# Swapping antibody residues against a ribonuclease H

The target is ribonuclease H from an unclassified Chloroflexota bacterium: MIEIYTDGACKGNPGKGGWAAIIINQGNKSLISGANEHTTNNKMELTAVIRALETLVPGQTATVFSDSQYVINSITRNWKRNANLELWKEFDLLNQNLTVTWKWVKGHSGHALNEEADQLANKEVEKMNNKTT

The starting antibody Fv, numbered sequentially along each chain: VH: EVQLQESGPSLVKPSQTLSLTCSVTGDSVDSLLSSWIRKFPGNKLEYMGYINVNGNTGYHPSLKSRISITRDTSKNQYYLQLNSVTTEDTATYYCASHRLAVWGAGTTVTVSS VL: DIVLTQSPATLSVTPGDSVSLSCRASQSIGNSLHWYQQKSHESPRLLIKYSSTLASGIPSRFSGSGSGTDFTLSINSVETEDFGMYFCQQMFTPNLTFGGGTKLEIK

Predicted complex (target, then binder):
């Protein structure tokens, strides 16, 4: 069974952002992350999910843990998707060939892998702040 | 931007092992779903298999007994090994990532005595 | 395995013509069908993903349609750089497969 822990971070709205995902497969842990110079927190949360799903092959089963109510409720409770329409289109195209269970986790609740994803996402933001420009 | 480049021999003798390298720049190989594809004379394409971010592999059923895909994170490379080749394995070999959106330039391998 | 059958095998046209290329799947694959172009001495280039979504950097004269088993790649006003091979590819199962290709050539 594959477990995925995602998080996004953004300093400002809009502002410098980071995203991260931790992918656990058969006991093997992998970390992916990235940054964006001009974005929002919700965009980074959704980007983390999209990038994680892109690493899966068609037909795979996974559980995705996120502390983003925006992401989880847009998927599981049919909240209106009035923003980020191109990202949601990409998400829907990827998700249709996967079997994903979506689980919300309370942020900063002591869940080790969720906290690690948060730290990685924030680390991406800090990398951009350390650049001379 | 991610770039992929194949390298290895252009000529391999029948019954030997074909070994190819894909060098990755612009991202870490352990952050990618990494694939090998080949194109036979006559333009038939065949998906050979993958190695995922966790190091798990999946192979085309017709190749499963003689294919191996591995990677080396320290060199940022991944590899194709195809054992017991015949002239039917003559093809142009490609590495690819991003669910086949990004391809290397390809390397032509001839299997001949 | 999912077999993809492309037709025609060869299509001869004059620059400026509009053309359609067909791909049929041996079973329903929803919209999990991608189109590639391959010119002589080049690697494949992704044109269309998921039946109808234009890939980044691809000219708008390319478009795709279809779902289930029948898919079409359309090129509006063929340009000289468009000549080459076109392949469809399914991503519905982990055993990815390609069509046999259509050669687009100058008349």

Every structure here is a model, and every binding outcome is a prediction rather than a measurement.

## Mutant 1: heavy N56D + heavy R99M + light F92W

Heavy Asn56 hydrogen-bonds to target Asn25 and Gln26. Heavy Arg99 rests against target Glu54 and Leu94 and bonds to the Leu56 backbone, while light Phe92 grazes target Pro58 and Asn97.

Introduced into the binder, these swaps give a severely compromised predicted affinity. Asp56 keeps only Asn25, Trp92 skims Pro58, and Met99 shifts onto Pro58. Methionine's side chain cannot donate a hydrogen bond, which may be part of the cost.

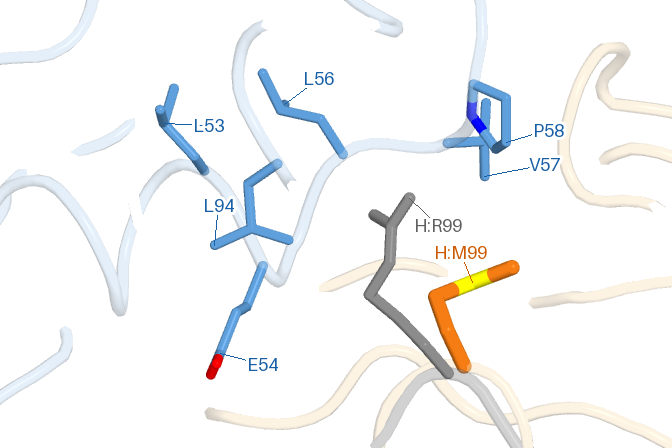
Heavy R99M near target Glu54, Leu56, Pro58 and Leu94, with the old side chain gray, the new one orange and the target blue. Throughout, dashed lines are the polar contacts of just the one model drawn; the text counts only contacts that most of the models share.

## Mutant 2: heavy N56L + heavy R99N + light F92G

The same positions change, again replacing the heavy chain's contacts around target Asn25 and Leu56 and the light chain's brush with Pro58.

The trio likely disfavors complex formation strongly. The model finds no reliable placement, so we can only infer that leucine's lack of polar groups or asparagine's shorter reach contributes.

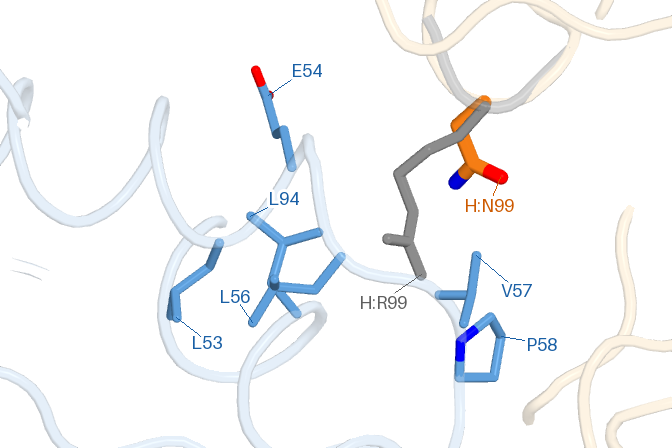
Heavy R99N, overlaid on the starting pose, near target Glu54, Leu56 and Leu94.

## Mutant 3: heavy S34L + light G30K + light N31T

Heavy Ser34 and light Gly30 have no stable contact with the target. Light Asn31 hydrogen-bonds to target Gln96.

The predicted affinity exceeds that of the starting design, making this the current lead. Thr31 keeps the Gln96 bond, while Leu34 and Lys30 find no lasting partner. Heavy Asn56 even loses its Gln26 bond, so the contacts don't explain the gain.

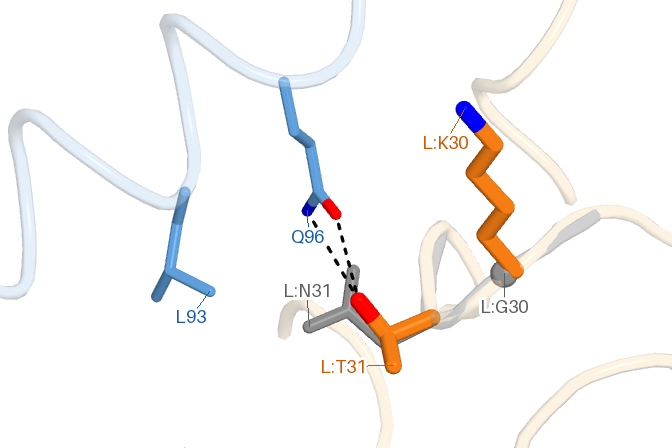
Light N31T and G30K beside target Leu93 and Gln96.

## Mutant 4: heavy N54D + heavy R99F

Heavy Asn54, in CDR-H2, lies against target Asn25 and hydrogen-bonds to Ser30 and the backbones of Ile23 and Asn28. Heavy Arg99 now bonds to the target's Glu54 and Leu56 backbones.

This pair is expected to weaken the complex. Asp54 bonds to Asn25 and Ser30 but loses Ile23 and Asn28, and Phe99 simply leans on Glu54. Neither new side chain can donate to a backbone carbonyl, a plausible reason for the drop.

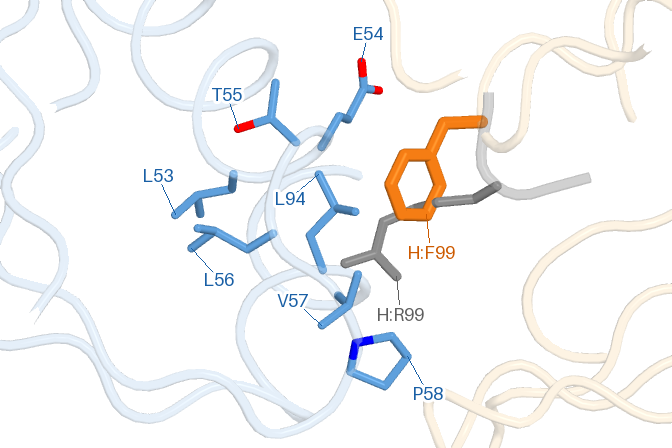
Heavy R99F among target Glu54, Leu56 and Leu94.

## Mutant 5: light Y50S + light M91F

Light Tyr50 covers Leu93 on a target helix, and light Met91 sits against Pro58 in a target loop.

Together, the swaps give a sharply reduced predicted affinity, with no dependable pose. Serine may be too small to cover Leu93, or rigid phenylalanine may fit poorly where flexible methionine was.

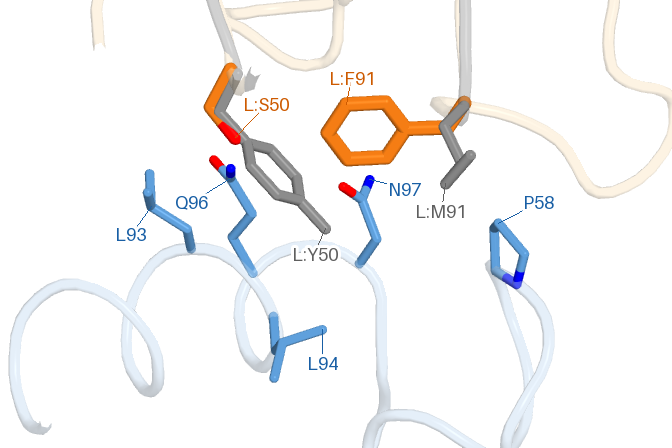
Light M91F and Y50S, overlaid on the current lead's pose, near target Pro58 and Leu93.

## Mutant 6: heavy V53T + heavy N56S

Heavy Val53 nestles among target Ile23, Ser30 and Thr55, with its backbone bonded to Ser30. Heavy Asn56 only skims target Asn25, Gln26 and Asn28.

These swaps likely disfavor complex formation by a wide margin. Thr53 keeps Ser30 and Thr55 but loses Ile23, Ser56 has no lasting contact, and neighboring heavy Asn54 loses its hydrogen bonds. A hydroxyl in place of a methyl may unsettle this snug patch, though Ser56 could share the blame.

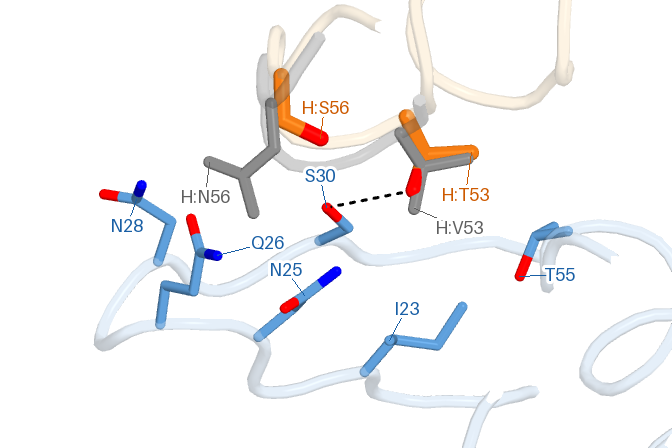
Heavy V53T and N56S facing target Ile23, Asn25, Ser30 and Thr55.

## Mutant 7: heavy R99Y + light Y50P + light F92M

Heavy Arg99 holds the target's Glu54 and Leu56 backbones, light Tyr50 covers target Leu93, and light Phe92 brushes Pro58 and Asn97.

The predicted affinity trails that of the current lead by far. Tyr99 keeps the Leu56 bond and touches Pro58 and Leu94, Pro50 meets Leu93 and Gln96, and Met92 remains peripheral. The contacts offer no clear explanation, although proline removes a broad aromatic face and may distort CDR-L2.

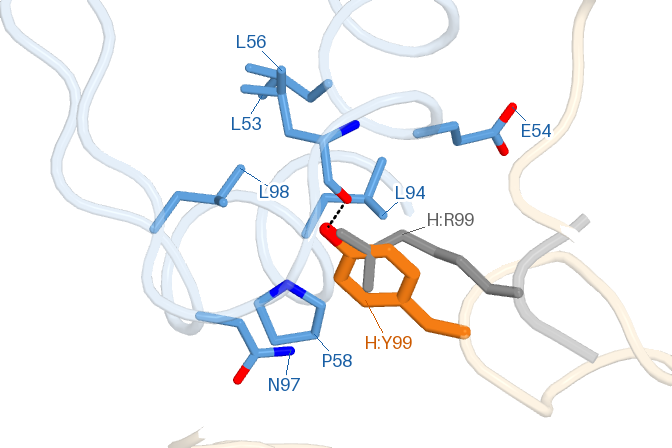
Heavy R99Y among target Glu54, Leu56, Pro58 and Leu94.

## Mutant 8: light K30R + light T31N + light S32N

In CDR-L1, Lys30 has no stable partner, while Thr31 and Ser32 hydrogen-bond to target Gln96 and Asn97, respectively.

The swaps are expected to leave the complex essentially unchanged, and the current lead stays. Both asparagines keep those bonds, and Arg30 only grazes Gln96. These polar side chains seem largely interchangeable here.

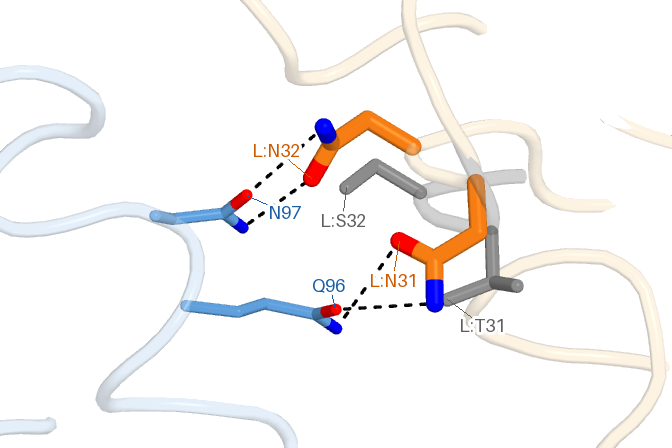
Light S32N and T31N next to target Gln96 and Asn97.

## Mutant 9: heavy N52D + light S32V + light F92Y

Heavy Asn52 lightly touches target Asn25 and Thr55. Light Ser32 bonds to target Asn97, which light Phe92 only brushes.

Introduced together, these swaps improve the predicted affinity, and the mutant becomes the current lead. Val32 trades its hydrogen bond for packing against Gln96. Tyr92 settles against Asn97, and both it and light Met91 bond to that residue through backbone atoms. Asp52 stays marginal, so a closer light-chain fit is the likelier reason.

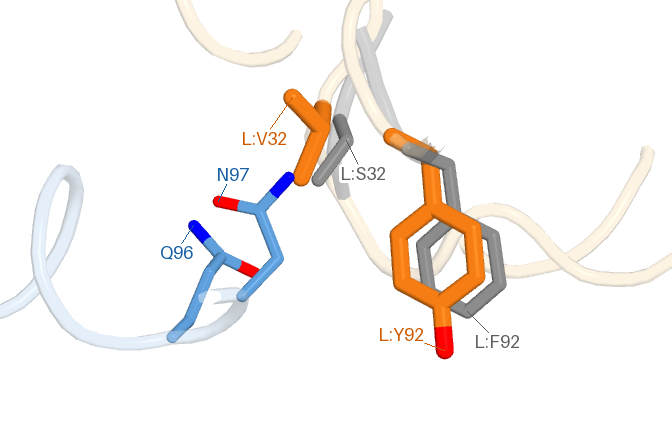
Light F92Y and S32V beside target Gln96 and Asn97.

## Mutant 10: heavy V53I + light Y50D

Heavy Val53 fits among target Ile23, Ser30 and Thr55, and light Tyr50 lies over target Leu93.

The pair likely disfavors complex formation heavily. Ile53 keeps valine's contacts, and Asp50 still reaches Leu93 while bonding to Gln96, but light Tyr92 loses its hold on Asn97. A small charged group is probably a poor cover for leucine, though isoleucine's extra bulk may also matter.

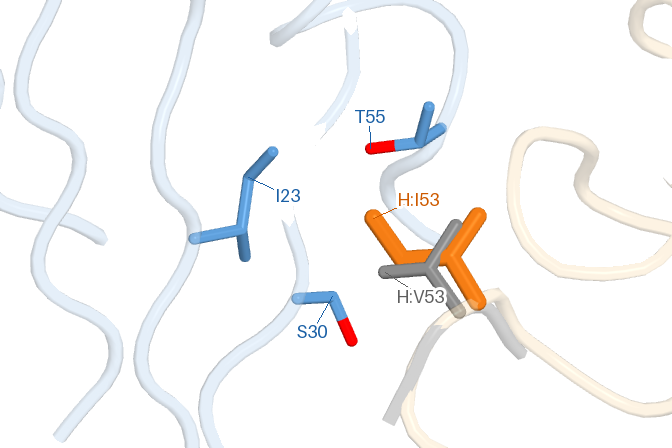
Heavy V53I among target Ile23, Ser30 and Thr55.

## Mutant 11: heavy Y50L + light K30H

Heavy Tyr50 presses against target Val57, and light Lys30 now bonds to the backbone of target Gln96.

The predicted affinity falls short of the current lead's. Leu50 still meets Val57, but His30 only skims Gln96. Either leucine's smaller surface or the loss of lysine's long reach could account for it.

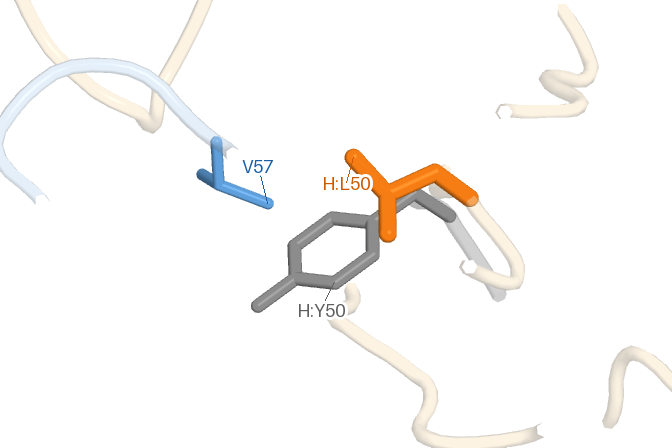
Heavy Y50L against target Val57.

## Mutant 12: heavy L33M + heavy N56T + heavy R99L

Heavy Leu33 rests on target Thr55, and heavy Asn56 grazes Asn25 and Gln26. Heavy Arg99 touches target Leu94 and bonds to the Glu54 and Leu56 backbones.

This set is expected to weaken the complex greatly, and no convincing pose emerges. Leucine cannot make arginine's side-chain hydrogen bonds, which is one possible cause among the three swaps.

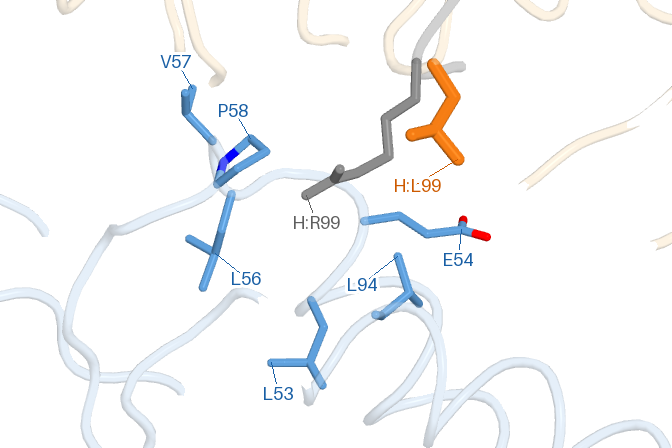
Heavy R99L near target Glu54, Leu56 and Leu94.

## Mutant 13: heavy L33R + light T93Q

Heavy Leu33, in CDR-H1, contacts target Thr55, while light Thr93 just reaches target Pro58.

With both swaps, predicted affinity is badly compromised and the placement is uncertain. A long, charged arginine may not fit the largely nonpolar spot by Thr55 and Val57.

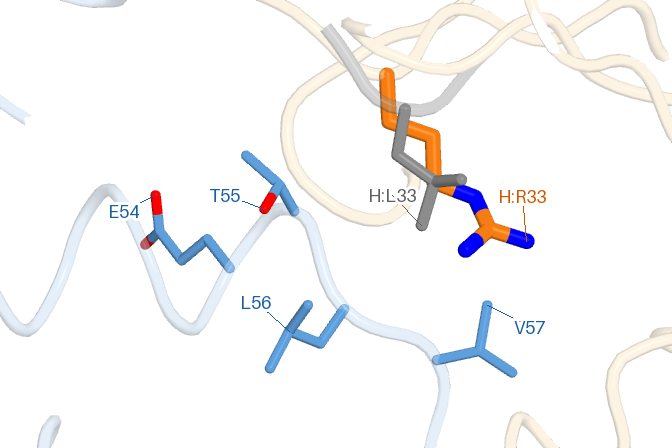
Heavy L33R near target Thr55 and Val57.

## Mutant 14: heavy H98V + heavy R99Y

In CDR-H3, His98 has no stable target contact, while Arg99 bonds to the target's Glu54 and Leu56 backbones and touches Leu94.

The pair likely favors complex formation, and it becomes the current lead. Tyr99 lies against Glu54, Leu56 and Leu94 and keeps the Leu56 bond, apparently combining a broad ring with a hydrogen-bond donor. Val98 makes no lasting contact but could help indirectly. Mutant 7 also carried R99Y, so its accompanying swaps now look more suspect.

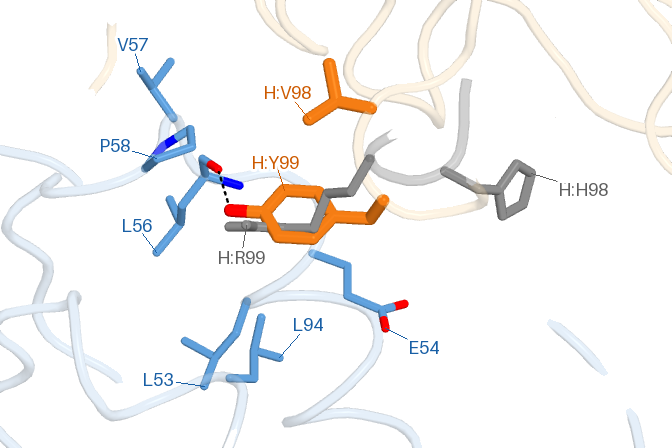
Heavy R99Y and H98V near target Glu54, Leu56 and Leu94.

## Mutant 15: heavy D52Q + light T31Y + light P94L

Heavy Asp52 skims target Asn25 and Thr55. Light Thr31 hydrogen-bonds to target Gln96, and light Pro94 sits against target Val57.

The predicted affinity lags far behind the current lead's, with no trustworthy pose. All three replacements are larger, so crowding is plausible, and losing proline may also loosen CDR-L3.

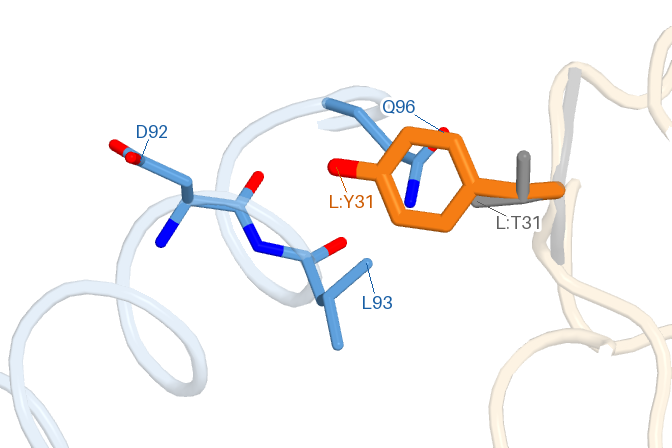
Light T31Y, overlaid on the current lead's pose, near target Asp92, Leu93 and Gln96.

## What this target wants

Mutant 14 is the best design, with a confidently modeled interface and far better predicted binding than the start. It carries heavy S34L + N52D + H98V + R99Y and light G30K + N31T + S32V + F92Y.

Its sequence: VH: EVQLQESGPSLVKPSQTLSLTCSVTGDSVDSLLLSWIRKFPGNKLEYMGYIDVNGNTGYHPSLKSRISITRDTSKNQYYLQLNSVTTEDTATYYCASVYLAVWGAGTTVTVSS VL: DIVLTQSPATLSVTPGDSVSLSCRASQSIKTVLHWYQQKSHESPRLLIKYSSTLASGIPSRFSGSGSGTDFTLSINSVETEDFGMYFCQQMYTPNLTFGGGTKLEIK

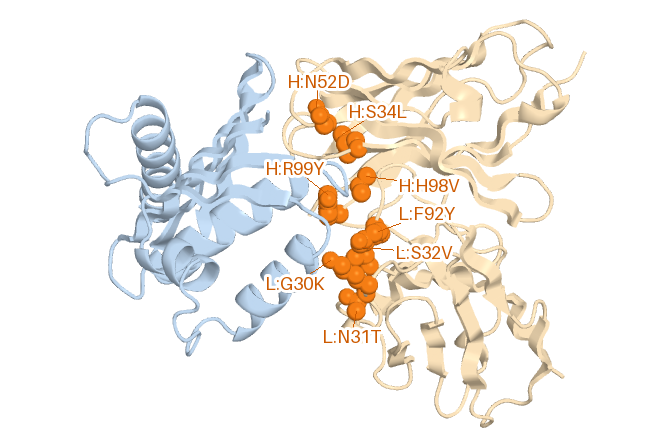
The final complex, with the target pale blue, the binder pale orange and side chains that differ from the start as orange spheres.

Swaps always came in groups, so single-position preferences remain inferences. On the heavy chain, the predictions favor compact, nonpolar Val53 against target Ile23, Ser30 and Thr55, with Asn54 beside it donating hydrogen bonds to the target backbone. Position 99 suits a large side chain that touches target Leu94 and bonds to the Leu56 backbone, as tyrosine does. Heavy Leu33, heavy Tyr50 and light Pro94 supply nonpolar surface around target Val57.

On the light chain, the predictions favor aromatic Tyr50 over target Leu93. Lys30 and a small polar residue at 31 bond to target Gln96, while Val32, Met91 and Tyr92 close around Asn97.

They argue against shrinking light Tyr50, putting a charge at heavy 33, or removing the side-chain donors at heavy 54 and 99. Heavy Val53 and Asn56 are also safest left alone, since every mutant that changed either is predicted to bind far more weakly.